Interviewer: The target is a DUF2835 family protein from Shewanella, with this sequence: MQQSNQVFQFPLNISYEDFLPYYRGQVTKVEVVDLAGRTLWISARHFRPFFTRSGIKAYFEMVVDSQGNLIQLNKI

The starting nanobody, numbered sequentially along its chain, is: QVQLQESGGGLEQPGGSLRLSCATSGVTSIILIQGWYRQAPGKQRELVATFFKNGRTTYADFVEGRFTISRDNAKNTVYLQMNGLRPEDTAVYYCHALVYDKDEDDNRVYWGQGTQVTVSS

Co-folded model of the target and the binder:
């Protein structure tokens, strides 16, 4: 049974203005580098709940399943 | 200044146990997470376990229930109890912390110097 989840921890620091192309759908993936040095490409839609007039500036913990589907994205 | 000090590493036989400690000192603000990464020779550093400020814990899948992270809140110290050790667990184990820095209104990541865990093959 290969029900292995993966856990990533990473910062996202992006201004209000710089996030607008993602919000408008002009760019669909956000590139982040996690604390282990791995590069991740994450659908921008998952960050919409955290977007404010100050942009997004937080650390996140992301859990994905063995197929790469997002299970959880939590602001730390 | 924030400092993290790991201890408790060593040489163990397969199936054996070790208990790692990580003392965090110099904190004047809020610790958001404390936890462990590990790095084996020629491999990327990888997350092992995390203890969150609210008491929640998370583990990498390779832990397979063998390790337990815990915290002594009075000492800002986290422990990693490692049971069922395997040769694949051989690595340098690094403590880390994410600390809110109120003077900068920003979060900062700190790392320890590492403690070696070696499991004989």
């Amino acid at each position: 049974m290969q029900q292995s989840n993966q856990v990533f921890q990473f910062p996202l620091n992006i201004s209000y203005e710089d996030f607008l192309p993602y919000y408008r759908g002009q760019v669909t993936k956000v590139e982040v580098v996690d604390l282990a040095g791995r590069t991740l490409w994450i659908s921008a839609r998952h960050f919409r709940p955290f977007f404010t007039r100050s942009g997004i500036k937080a650390y996140f913990e992301m859990v994905v399943d063995s197929q790469g589907n997002l299970i959880q994205l939590n602001k730390i | 200044q924030v400092q993290l000090q790991e201890s408790g590493g060593g040489l163990e036989q397969p199936g054996g146990s070790l208990r790692l400690s990580c003392a965090t000192s110099g904190v004047t603000s809020i610790i958001l997470i404390q936890g462990w990464y590990r790095q084996a020779p020629g491999k990327q550093r990888e997350l092992v376990a995390t203890f969150f400020k609210n008491g929640r814990t998370t583990y990498a899948d390779f832990v397979e229930g063998r390790f337990t992270i815990s915290r002594d809140n009075a000492k800002n110290t986290v422990y990693l109890q490692m049971n069922g050790l395997r040769p694949e667990d051989t690595a340098v184990y690094y403590c880390h912390a994410l600390v809110y820095d109120k003077d900068e209104d920003d979060n900062r990541v700190y790392w320890g110097q590492g403690t070696q865990v070696t499991v004989s093959s």

Designer: All structures and binding effects here are computed estimates, untested by experiment.

Interviewer: How does the nanobody fare with H96T/L98Y, in CDR3?

Designer: The calculation disfavors it. In the starting design, our template, H96 grazes target Q9 and L98 rests against target Y59. The mutant has no reliable modeled pose, so the contacts cannot show which mutation is responsible.

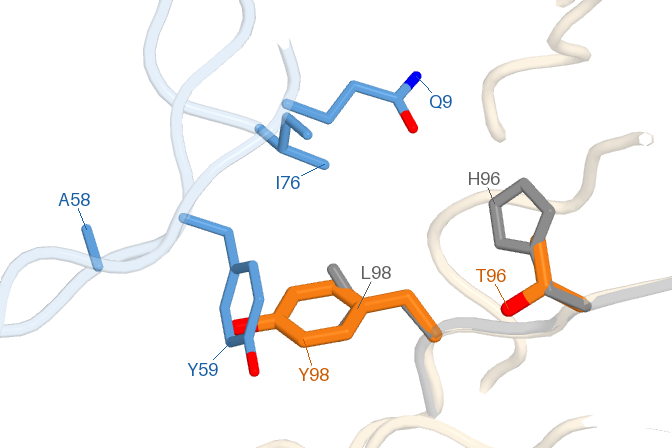
H96T/L98Y is overlaid on the template's pose, with old side chains gray, new ones orange, and target Q9, A58, Y59 and I76 blue. These views use one predicted model apiece and draw its polar contacts as dashes; the description keeps to bonds found in a majority of the models.

Interviewer: What about I33L/R108G?

Designer: That pair is expected to reduce affinity. I33 in CDR1 lies against target I76, while R108 in CDR3 has no consistent partner. This mutant also cannot be placed with confidence, leaving the cause open.

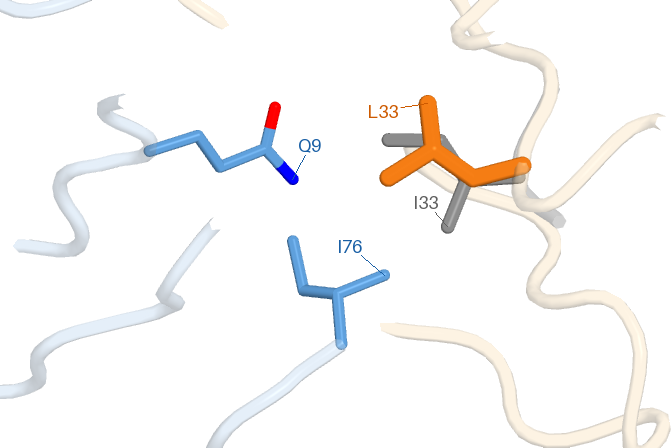
I33L is shown with target Q9 and I76.

Interviewer: And N107T, in CDR3?

Designer: It is strongly favored by the calculation and becomes the template. Both side chains contact target Y59, while target I76 exchanges binder F52 for binder L98. Threonine's branched shape and methyl group may seat the loop better against the aromatic ring, though the contacts alone do not explain so large a gain.

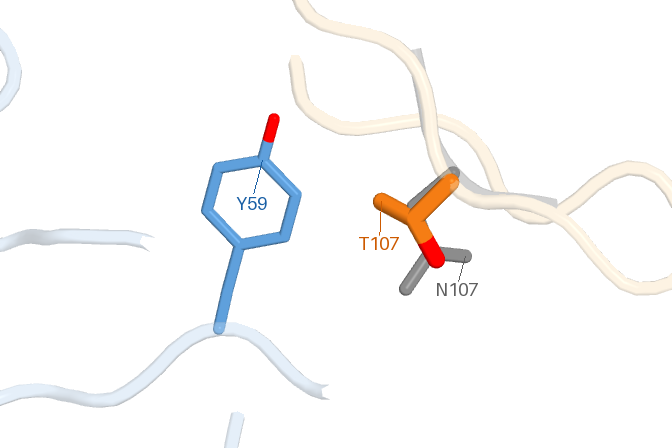
N107T is shown with target Y59.

Interviewer: What does E104L do in the same loop?

Designer: Predicted affinity is essentially unchanged, so the template keeps E104. Neither glutamate nor leucine steadily engages the target, which may be why losing the charge matters little.

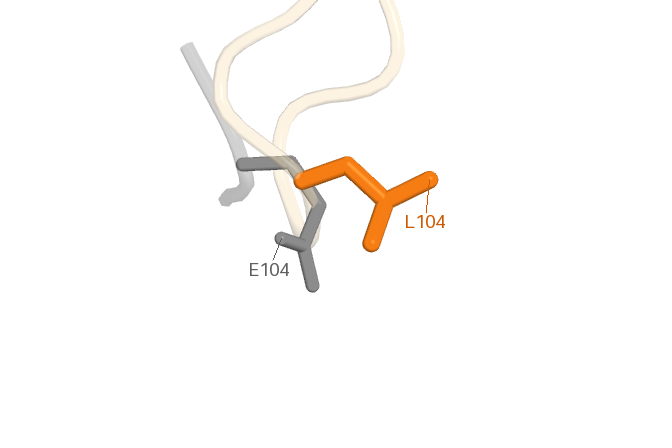
E104L is shown with no target residue close enough to draw.

Interviewer: How about T50P, in CDR2?

Designer: A large reduction in affinity is expected. T50 hydrogen-bonds to Q9 on a target strand, and the mutant has no dependable pose. Proline removes the hydroxyl and the backbone NH, so it could both cost that bond and distort the local structure.

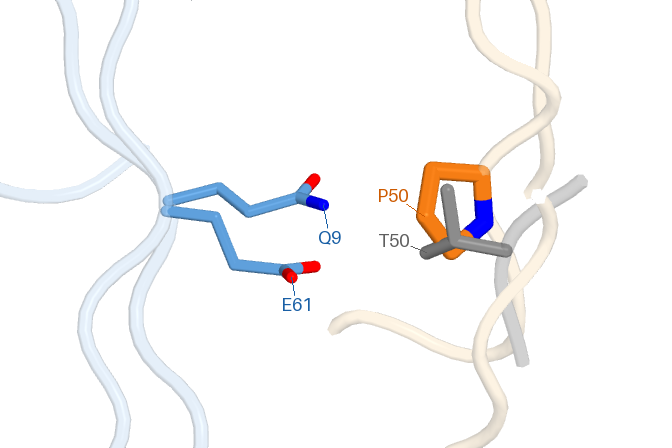
T50P is shown with target Q9 and E61.

Interviewer: And D106G, in CDR3?

Designer: It is disfavored by the calculation. D106 lightly touches target K57, whereas glycine makes no lasting contact. Losing a negative charge near the lysine may matter, as may a more flexible loop.

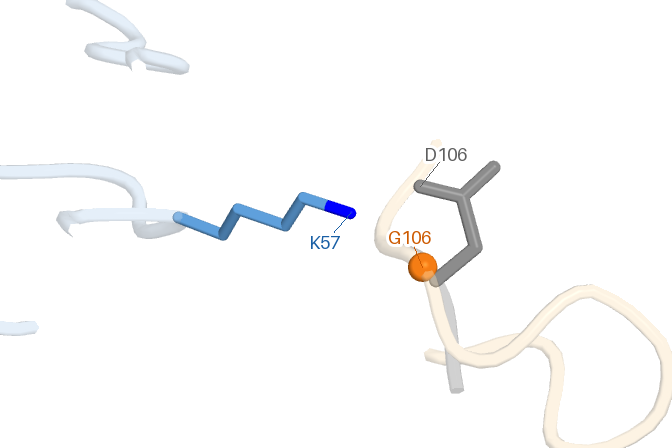
D106G is shown with target K57.

Interviewer: What happens with Y59W/V109F?

Designer: The calculation strongly disfavors it. The binder's own Y59, in CDR2, brushes target V7, and V109 in CDR3 sits against the target's Y59. The larger rings might crowd the interface, but without a trustworthy pose that remains a guess.

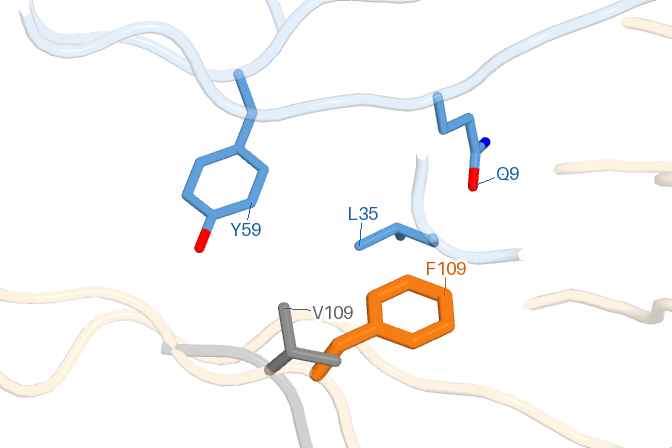
V109F is shown with target Q9, L35 and Y59.

Interviewer: What about L32K/T58R?

Designer: This pair is expected to enhance affinity, and both mutations enter the template. In CDR1, K32 preserves leucine's packing against target I76 and adds a hydrogen bond to its backbone. In CDR2, T58 touches and hydrogen-bonds to target E61. The longer, positive R58 keeps that packing, forms a salt bridge with the glutamate, reaches target V7 and hydrogen-bonds to target Q72.

Elsewhere, binder W111 meets target L35, while binder D61 and V109 lose their packing against target N5 and Y59, respectively. This mutant alone cannot divide the credit between its mutations.

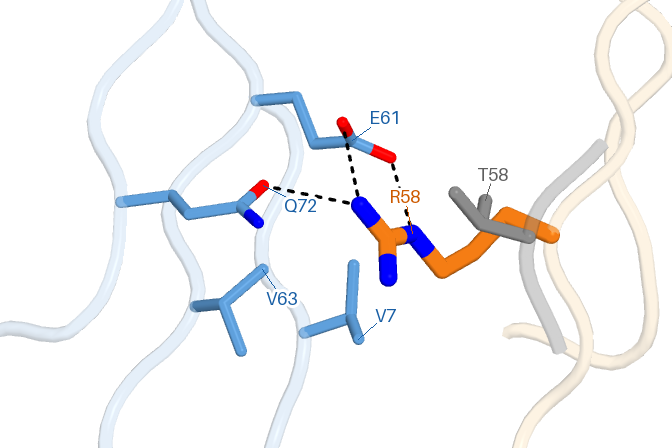
T58R is shown with target V7, E61, V63 and Q72.

Interviewer: How does L98M/R108G compare with that template?

Designer: It is disfavored by the calculation. L98 contacts target Y59 and I76, whereas methionine lies against target Q9, L35 and Y59. G108 replaces arginine's glancing contact with target Y59 by a backbone hydrogen bond. Despite other new contacts, binder K32 stops packing against target I76, and binder R58 and D61 lose their hydrogen bonds to target Q72 and N5. Those losses may outweigh the additions.

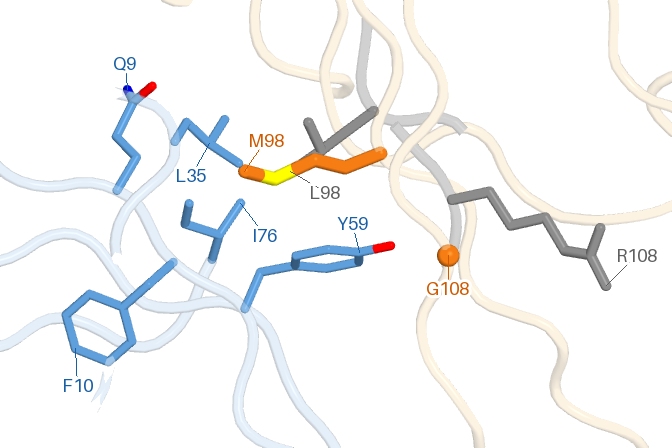
L98M/R108G is shown with target Q9, F10, L35, Y59 and I76.

Interviewer: And L98M by itself?

Designer: It too is expected to reduce affinity. Methionine keeps target Y59 but loses target I76. Hydrogen bonds from binder K32, R58 and D61 disappear, although binder R45 and T107 gain others. Branched leucine may hold this hydrophobic patch together better than flexible methionine does.

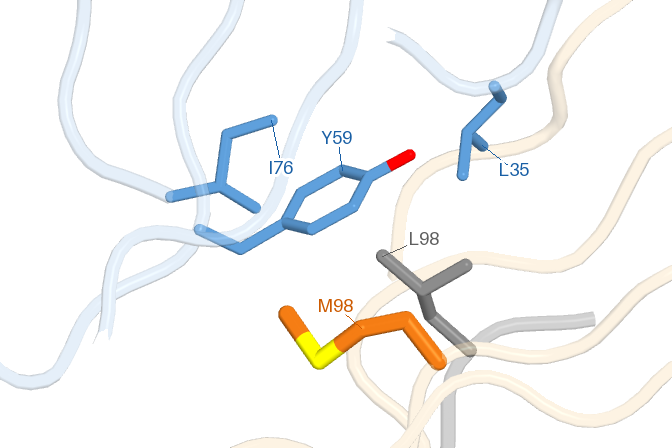
L98M is shown with target L35, Y59 and I76.

Interviewer: What does I33A do, in CDR1?

Designer: The calculation favors it, and it joins the template. Alanine only skims target I76, where isoleucine packs, but binder F52 now reaches that residue, and the backbone of binder E104 hydrogen-bonds to target K57. The smaller side chain may give its neighbors room to settle.

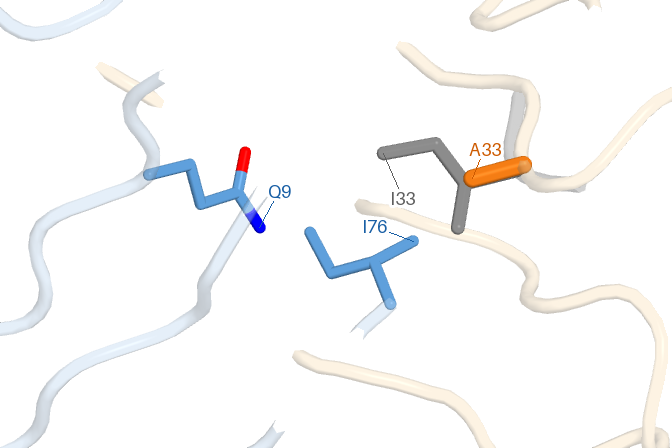
I33A is shown with target Q9 and I76.

Interviewer: What about the reversion R58T?

Designer: It is expected to reduce affinity sharply. Threonine still touches and hydrogen-bonds to target E61, but the salt bridge goes, along with the contacts to target V7 and Q72. Binder E104 and W111 also lose contacts, while binder H96 gains a hydrogen bond to target Q9. This isolates R58 as important, probably for both its charge and its reach.

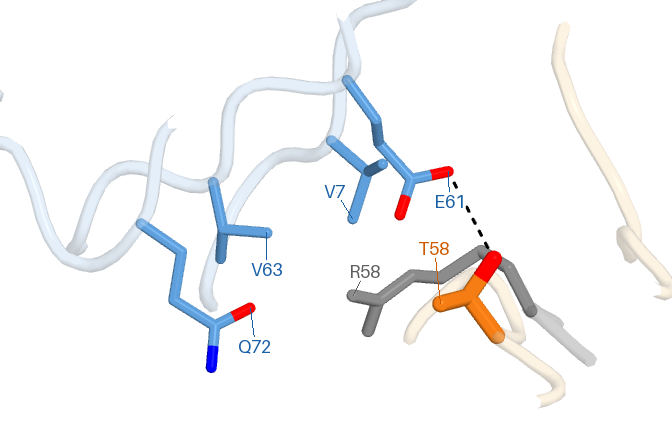
R58T is shown with target V7, E61, V63 and Q72.

Interviewer: How does H96L fare?

Designer: The calculation has no real preference, so H96 stays. Histidine grazes target Q9 and L35, and leucine grazes only the latter. Such marginal contacts seem to contribute little.

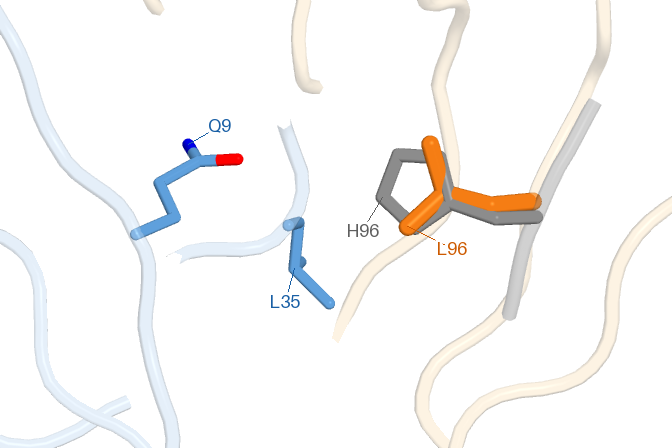
H96L is shown with target Q9 and L35.

Interviewer: And R56N, in CDR2?

Designer: Affinity is expected to stay about the same, and the template retains R56. Asparagine gives up the salt bridge to target E61 and finds no regular partner. That bridge may be dispensable because binder R58 already pairs with the same glutamate.

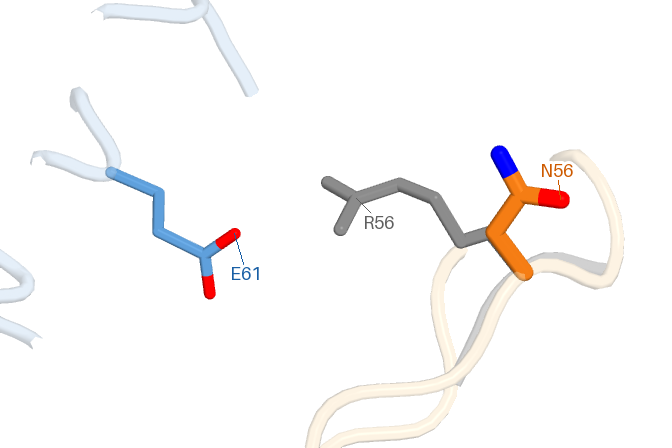
R56N is shown with target E61.

Interviewer: What happens with R58T/R108K?

Designer: It is heavily disfavored by the calculation. T58 again retains only its packing and hydrogen bond with target E61, and K108 loses arginine's faint contact with target Y59. Hydrogen bonds from binder Q44 and E104 also go. Since R58T alone gives a large predicted loss, R108K need not be to blame.

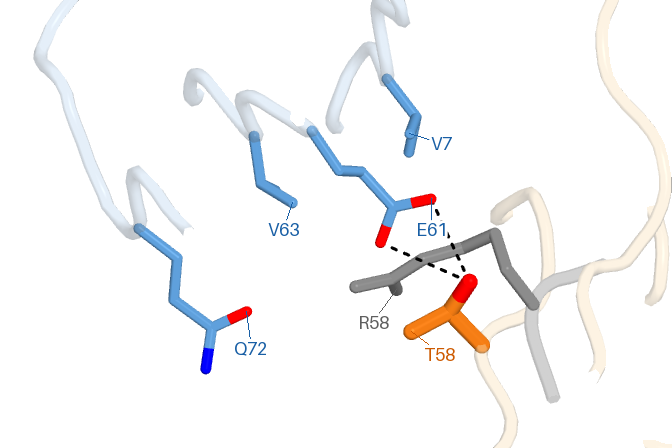
R58T from this pair is shown with target V7, E61, V63 and Q72.

Interviewer: How about A33D/R108I?

Designer: This mutant is expected to reduce affinity greatly. In the template, A33 and R108 only brush target I76 and Y59, respectively, and no convincing pose emerges once they change. Burying aspartate near a hydrophobic residue could be costly, but the two effects cannot be separated.

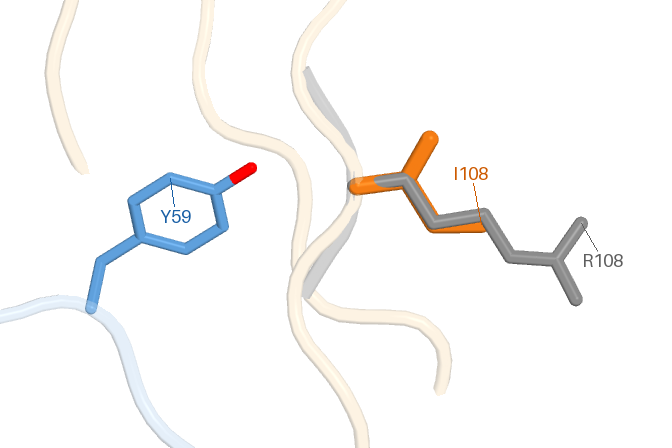
R108I is overlaid on the template's pose, with target Y59.

Interviewer: And R56K/L98F?

Designer: The calculation disfavors it. K56 loses the salt bridge to target E61. F98 keeps leucine's contacts with target Y59 and I76 and adds target Q9 and L35, while binder E104 loses its bond to target K57. The tolerance of R56N casts suspicion on the bulky phenylalanine, though neither mutation is isolated.

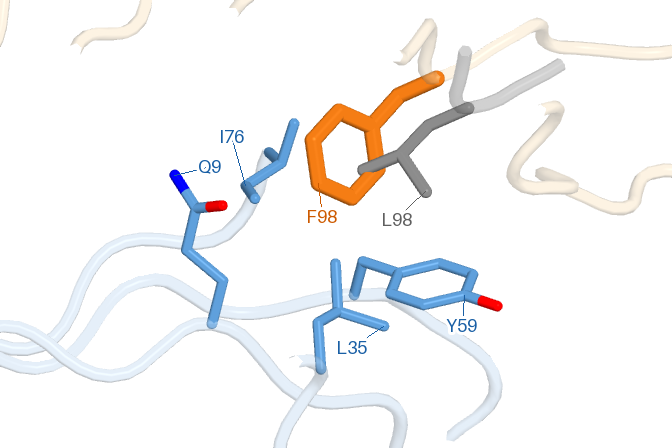
L98F is shown with target Q9, L35, Y59 and I76.

Interviewer: Which design comes out best overall?

Designer: The one carrying L32K/I33A/T58R/N107T. The calculation strongly favors it over the start, with moderate confidence in its predicted interface. Its sequence is: QVQLQESGGGLEQPGGSLRLSCATSGVTSIIKAQGWYRQAPGKQRELVATFFKNGRTRYADFVEGRFTISRDNAKNTVYLQMNGLRPEDTAVYYCHALVYDKDEDDTRVYWGQGTQVTVSS

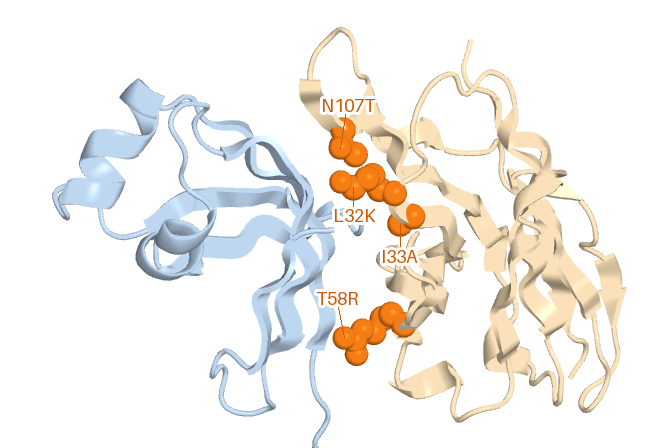
The final complex is shown with the target pale blue, the binder pale orange, and the side chains of L32K/I33A/T58R/N107T as orange spheres.

Interviewer: What does this target want from a binder?

Designer: The predictions most clearly favor a long, positive arginine at binder position 58, spanning target V7, E61 and Q72, and a compact threonine at 107 against target Y59. Around target I76, they prefer a small alanine at binder position 33 and leucine at 98. Binder F52 and K32 complete that patch, though the lysine's own contribution is unresolved.

The modeled interface also keeps hydrogen bonds from binder T50 and Y37 to target Q9, framework packing against target L35 and A36, and the binder's acidic D106 beside target K57. Binder positions 56, 96 and 104 each tolerate a substitution.

The predictions argue against proline at binder position 50, threonine at 58, methionine at 98 and glycine at 106. Aromatic rings at 98 or 109 and aspartate at 33 are also suspect, although they appear only in paired mutations.